Substitutions in a nanobody directed at ribosomal protein L7/L12

The nanobody covers a surface formed by two helices and the extended loop that runs between them, where exposed aromatic and aliphatic side chains lie beside glutamates. The target is annotated as 50S ribosomal protein L7/L12 from the Terrabacteria group.

Target sequence: MNKILNLLGLAKKARKLVLGTDTSVAMLKSNKLTLLVIATDASDSTYDKLEKKAYFYQVPVMYKFTTEELSNALGVNQVKVIGITDAGFASAILKEVERGDF

Starting nanobody: QVQLQESGGGLVQAGGSLRLSCAASGNIISNFIMGWYRQAPGKERELVASIAILGSTKYADSVKGRFTISRDNAKNTVYLQMNSLKPEDTAVYYCAASNWVGLRRGLSGEDFYPYWGQGTQVTVSS

Modelled complex:
Amino acid sequence: MNKILNLLGLAKKARKLVLGTDTSVAMLKSNKLTLLVIATDASDSTYDKLEKKAYFYQVPVMYKFTTEELSNALGVNQVKVIGITDAGFASAILKEVERGDF
Amino acid sequence: QVQLQESGGGLVQAGGSLRLSCAASGNIISNFIMGWYRQAPGKERELVASIAILGSTKYADSVKGRFTISRDNAKNTVYLQMNSLKPEDTAVYYCAASNWVGLRRGLSGEDFYPYWGQGTQVTVSS
């Protein structure tokens, strides 16, 4: 239904994303993330930890979807943090964000 | 942390032009959504223009056709070209940055931008 959530689902099927805070931090440090996705209902400590690292490594951060929305889109339980590892998927998602803002 | 510094403000006659610059240091801003806000005395801060990561722009109705936002990623700088200036454009102009993307609030709310410059005064005399 939502184009961005559909793109996240396709990225998972293509193995172009990682799940979870620790794995996403490792990928940030390795310069392998192109977009970081954090659930809107994640804890303040999760935001603080991830936002500072995403900022340092110059990775954009999407705060748009709840844990439920993300988990349903990916067919998994309780995912709050997703790291996109592919520039093509990240660009497609950003295009949808920019199209929706206008 | 990115540090934003505005410049280019000053006193100008109505009908004149100014170009504001926002130089970033401490981090590269090519993956940031950038905005220009202004605040006149006694008024709330308002969005003037914004530019998204892939280059889409948005303008307040009061400045459409007169102001142009642009960025130069090689210089890590964002510009606001202000033409046909009016006394009503008199304000402190602020540069703001966000590495947040998403559709919940759009780009108009101050809370969307965690990083702000110190401001530069623009005064348009009649």

Residues are numbered sequentially along each chain, not by an antibody scheme. At the start, the binder's N-terminus and first complementarity-determining loop (CDR1) cover target Y55, Q58 and P60. CDR2 lies against the helix bearing target L94, K95 and E98 and reaches target F102, while CDR3 forms backbone hydrogen bonds with target V61 and Y63. All structures and effects on binding described here are computed predictions, not measurements. Each mutant is made from the best design so far and compared with it.

(1) I33T+W100L is predicted to improve binding. In CDR3, W100 hydrogen-bonds to target E51 and rests against E51 and Y63; the smaller leucine gives these up and meets target Y47 and V61 instead. In CDR1, I33 has no steady contact, and threonine only grazes target F102. Leucine may fit this patch more easily than the bulky indole, although the substitutions are not tested separately. Both are carried forward.

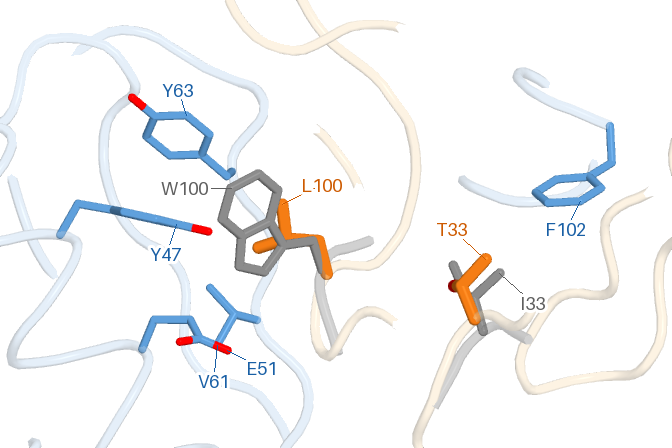
I33T+W100L near target Y47, E51, V61, Y63 and F102, with old side chains gray, new ones orange and target residues blue. Each close-up shows one of several predicted models, with close polar atoms joined by dashes; some don't hold up in repeat predictions, and the text doesn't count them.

(2) I53F+L54F is predicted to impair binding. At CDR2 position 53, phenylalanine keeps the contact with target L94 but loses P60, while binder F54 meets the same helix residues as leucine. Hydrogen bonds appear elsewhere, but binder N27 loses its packing against target Y55 and its bond to Q58. Rigid rings may suit this surface less well than branched aliphatic chains.

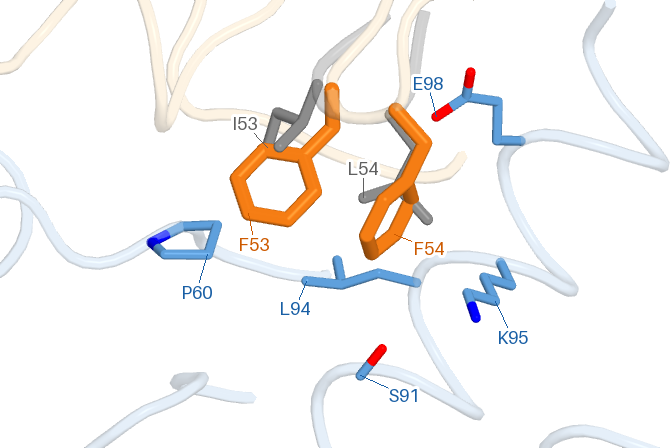
I53F+L54F beside target P60, L94, K95 and E98.

(3) A52W+L54P is predicted to bind far more weakly. Tryptophan reaches only the partners alanine already has, target E98 and F102. Proline, which has no amide hydrogen, loses leucine's backbone bond and packing with target E98, and the backbone bond from binder I53 goes too. Disturbed bonding around this glutamate is a likely cause.

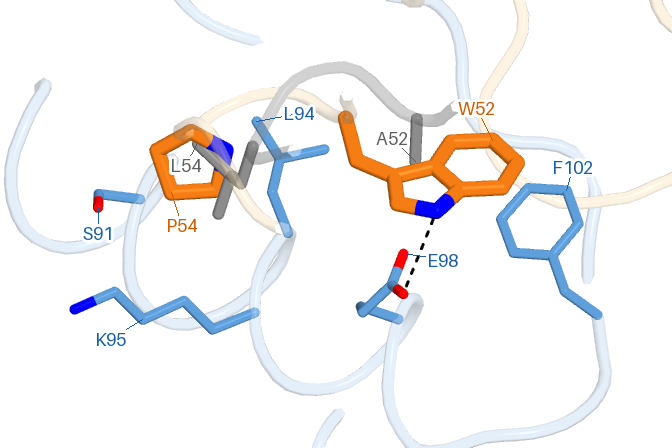
A52W+L54P with target L94, K95, E98 and F102.

(4) L100K+G106P is predicted to boost binding. Lysine trades leucine's packing against target Y47 and V61 for glancing contacts with E51, V61 and Y63, and binder position 106 has no steady contact before or after. Nearby, binder V101 gains contact with target P60, and binder R104 pairs its backbone with target Y63. Proline may steady CDR3, and lysine may complement the charge of target E51, although no salt bridge is seen. Both substitutions join the best design so far.

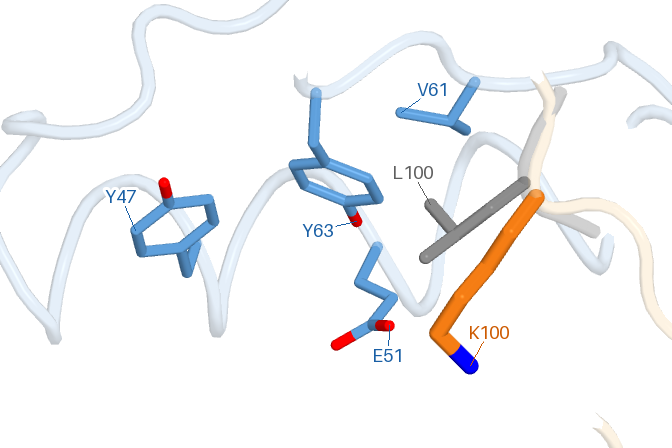
L100K among target Y47, E51, V61 and Y63.

(5) With S56V+L103Y, predicted binding is weaker. Valine stays against target E98 and F102 but loses the side-chain and backbone hydrogen bonds that serine makes to E98. In CDR3, tyrosine retains leucine's contact with target Y63 and adds a hydrogen bond to Y47. This and other gains apparently fail to offset placing a nonpolar group beside the carboxylate.

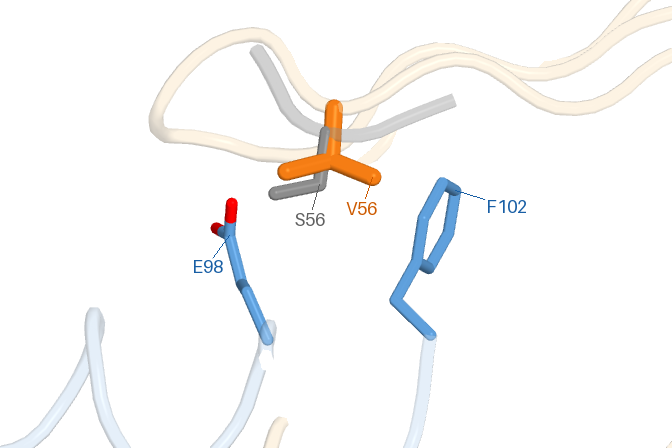
S56V next to target E98 and F102.

(6) N31S+K58N is predicted to diminish binding. Binder N31 hydrogen-bonds to the backbone of target Q58 and leans on P60, whereas the shorter serine scarcely reaches either. Asparagine at binder position 58 preserves lysine's contact with target F102, so the loss in CDR1 is the more evident explanation.

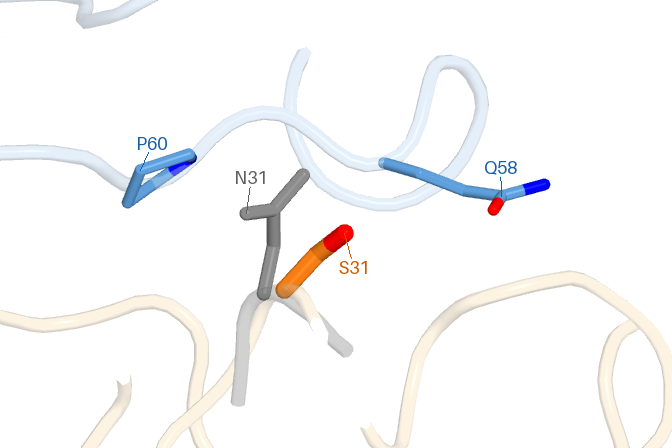
N31S facing target Q58 and P60.

(7) S56W+G102M is predicted to impair binding severely. Tryptophan spreads over target E98, R99 and F102 but forfeits serine's hydrogen bonds to E98. Methionine adds packing with target I4, K64 and V97, yet loses glycine's backbone pairing with K64 while keeping that with Y63. Extra nonpolar contact seems a poor exchange for these hydrogen bonds.

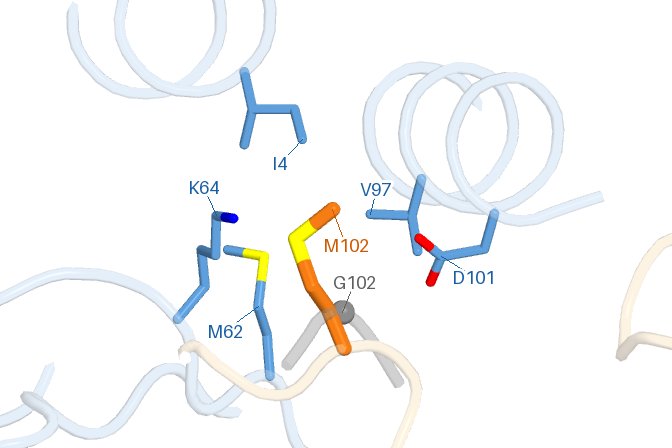
G102M amid target I4, M62, K64, V97 and D101.

(8) Predicted binding is much weaker for I53F+S56G. Phenylalanine still touches target L94 but loses P60 and the backbone bond to E98. Glycine keeps its backbone bond to target E98 but lacks serine's hydroxyl and its packing against E98 and F102. Binder L54 also parts from target L94, suggesting that CDR2 as a whole sits less snugly.

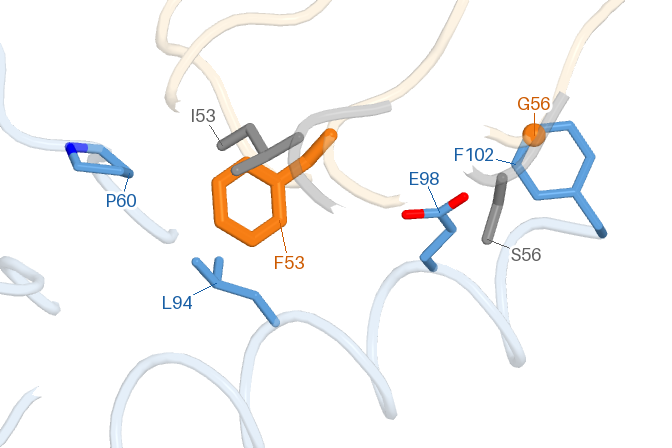
I53F+S56G with target P60, L94, E98 and F102.

(9) I53V+L103N is predicted to diminish binding greatly. Valine, just one carbon smaller than isoleucine, retains the backbone bond to target E98 but no longer spans P60 and L94. Polar asparagine replaces leucine's contact on the target Y63 ring with faint contacts to Y63 and D101. Binder N31 and V101 also lose target P60, so reduced hydrophobic coverage probably contributes.

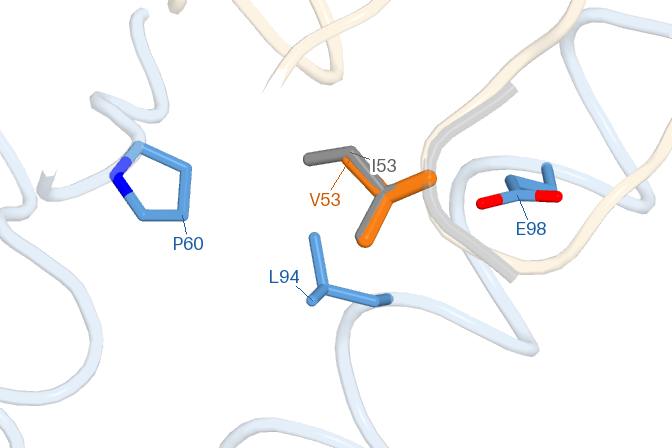
I53V near target P60, L94 and E98.

(10) L54G+K58H is predicted to bind much more weakly. Glycine preserves the backbone bond to target E98 but removes the side chain that covers L94, K95 and E98. Histidine, like lysine, lies against target F102. The uncovered helix is a plausible cause, along with a lost backbone bond between binder G102 and target Y63.

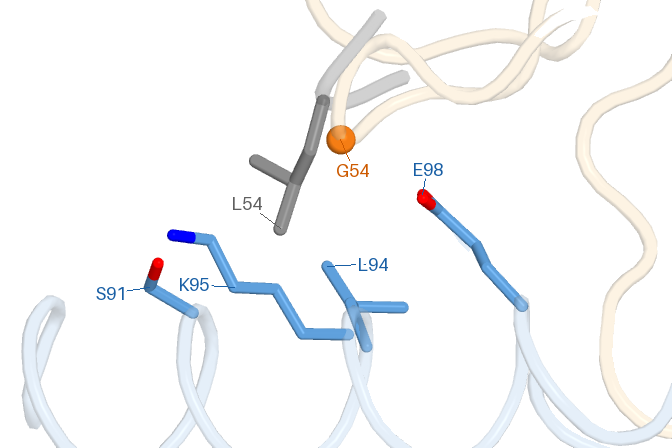
L54G alongside target S91, L94, K95 and E98.

(11) T57N+L103V leaves predicted binding about unchanged. Binder position 57 only brushes target F102 with either side chain. Valine exchanges leucine's packing against target Y63 for light contacts with Y63, K64 and D101, which suggests that a smaller aliphatic residue is tolerated here. Neither substitution is carried forward.

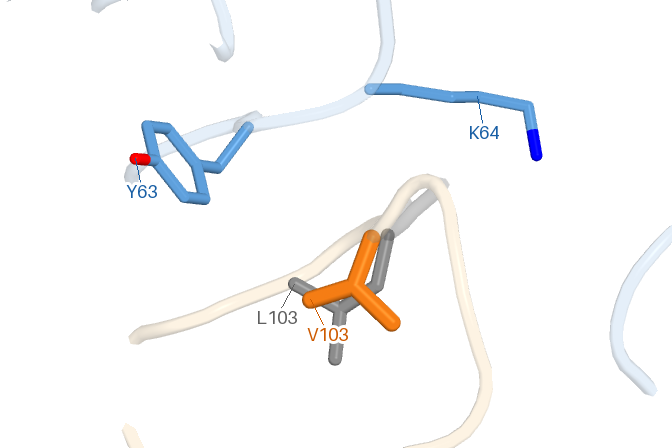
L103V beside target Y63 and K64.

(12) I28P+K100P is predicted to impair binding greatly. Beforehand, binder I28 rests on target Q58, and binder K100 lightly meets target E51, V61 and Y63. The mutant cannot be placed reliably on the target, so its contacts are unknown. Proline at position 100 might distort the backbone between binder N99 and V101, which pair with target V61.

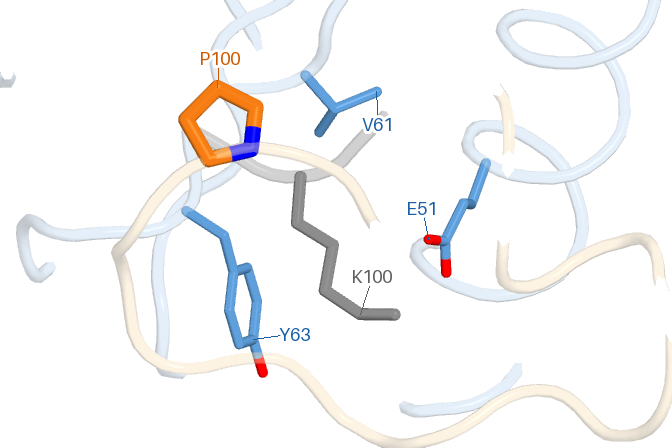
K100P with target E51, V61 and Y63.

(13) For G102P+Y115F, predicted binding is far weaker. Proline loses glycine's backbone bonds to target Y63 and K64 and touches target F102 instead. Binder R104 also loses its pairing with target Y63 and its contact with T40. Phenylalanine maintains tyrosine's contact with target Y55, making the disrupted CDR3 backbone the likelier cause.

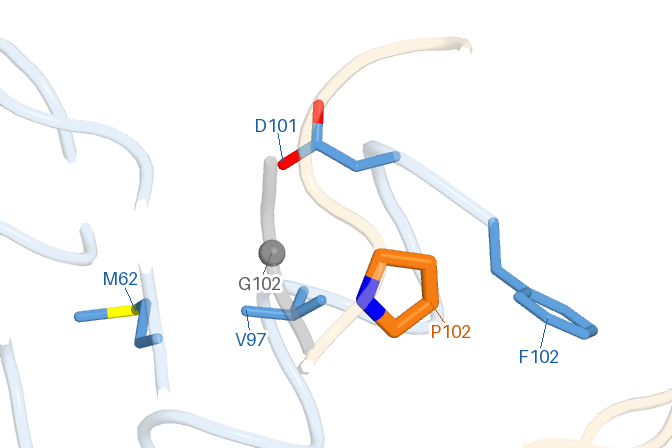
G102P near target M62, V97, D101 and F102.

(14) A52N+G102Y is predicted to diminish binding sharply. It enlarges two small binder residues: A52, which sits against target E98 and F102, and G102, which pairs with target Y63 and K64. No dependable arrangement of the complex emerges, so crowding at either site is only a conjecture.

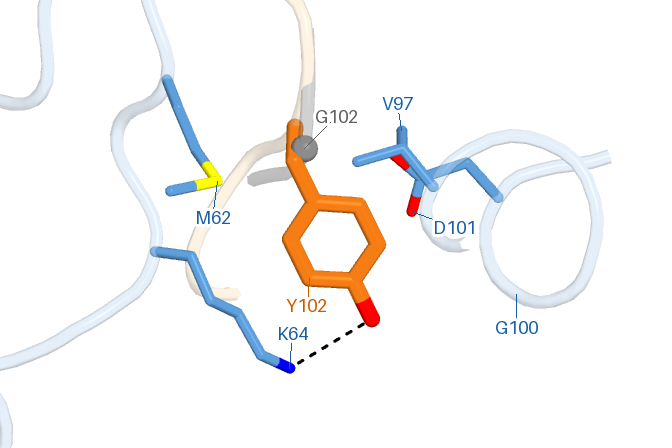
G102Y with target M62, K64, V97 and D101.

(15) N99E+R104K is predicted to bind far more weakly. Binder E99 keeps asparagine's backbone bond to target V61 but brings a negative charge close to target E51. Lysine retains arginine's packing and its pairing with target Y63, yet loses the salt bridge to target E69 and the hydrogen bond to the K64 backbone. Repulsion and the missing guanidinium group may both contribute.

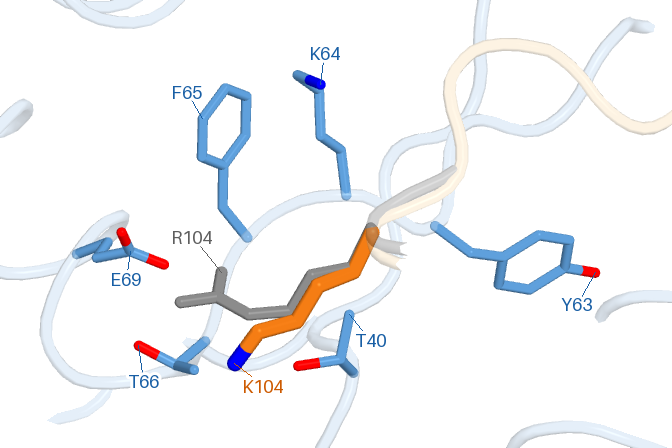
R104K among target T40, Y63, K64 and E69.

(16) F32V+L54Y is predicted to impair binding strongly. Valine largely gives up the contact between binder F32 and the target Y55 ring. Tyrosine keeps leucine's contacts and adds target S91, but binder I53 and S56 lose their packing with target L94 and E98, respectively. As with mutant 2, a ring at position 54 may unsettle its neighbors.

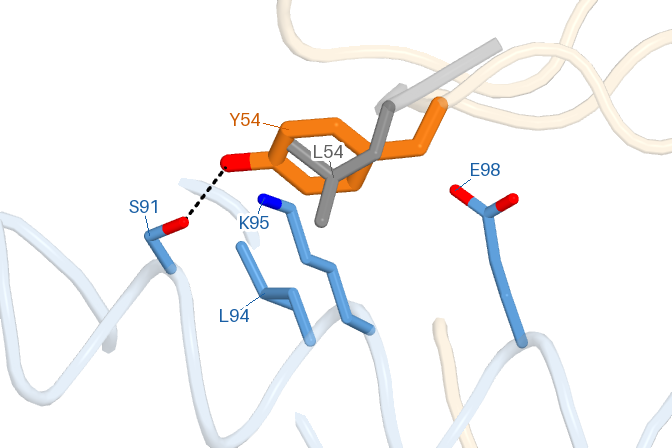
L54Y against target S91, L94, K95 and E98.

(17) Predicted binding is weaker with I28P+S56G. Proline preserves isoleucine's contact with target Q58, whereas glycine loses serine's side-chain bond to target E98 and its packing against E98 and F102, the more probable cause. Because this mutant carries I28P and still forms a defined complex, K100P is the likelier source of the disruption in mutant 12.

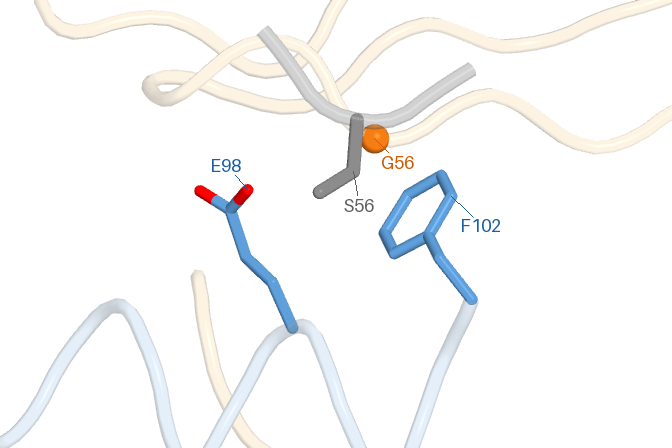
S56G beside target E98 and F102.

The best design overall is mutant 4. It carries I33T+W100K+G106P relative to the starting nanobody and is predicted to bind much more tightly.

Final nanobody: QVQLQESGGGLVQAGGSLRLSCAASGNIISNFTMGWYRQAPGKERELVASIAILGSTKYADSVKGRFTISRDNAKNTVYLQMNSLKPEDTAVYYCAASNKVGLRRPLSGEDFYPYWGQGTQVTVSS

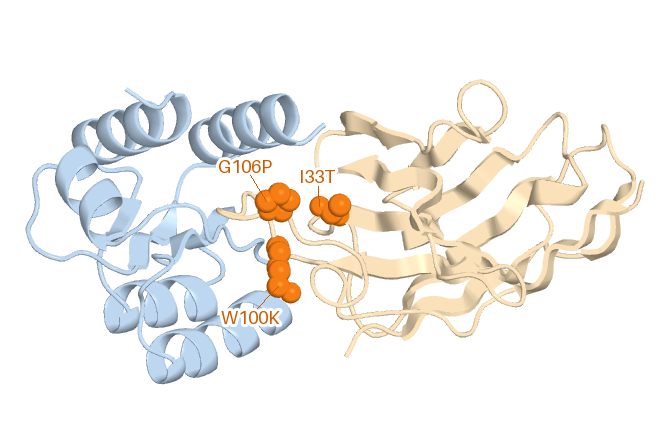
The whole final complex, with the target pale blue, the binder pale orange and the side chains of I33T+W100K+G106P as orange spheres.

The predictions favor a binder that pairs its CDR3 backbone with target V61, Y63 and K64 while surrounding target E98 with CDR2 hydrogen bonds. Because substitutions come in pairs, preferences at single positions are inferences. In CDR3, the favored pattern is neutral N99, hydrophobic V101 against target P60, M62 and L94, glycine at 102, and R104 reaching target E69. Lysine at 100 is favored together with binder T33 and P106, although none makes substantial contact, and position 103 accepts leucine or valine.

In CDR2, the predictions favor small A52, aliphatic I53 and L54 over target L94, and the S56 hydroxyl beside target E98. At the other edge, they favor the amide of binder N31 at the target Q58 backbone and aromatic binder F32 against target Y55. Changes to avoid include aromatic rings at binder positions 52 to 54, smaller side chains at 53 or 54, loss of the hydroxyl at 56, negative charge near target E51, added bulk at binder position 102, and proline at 54, 100 or 102.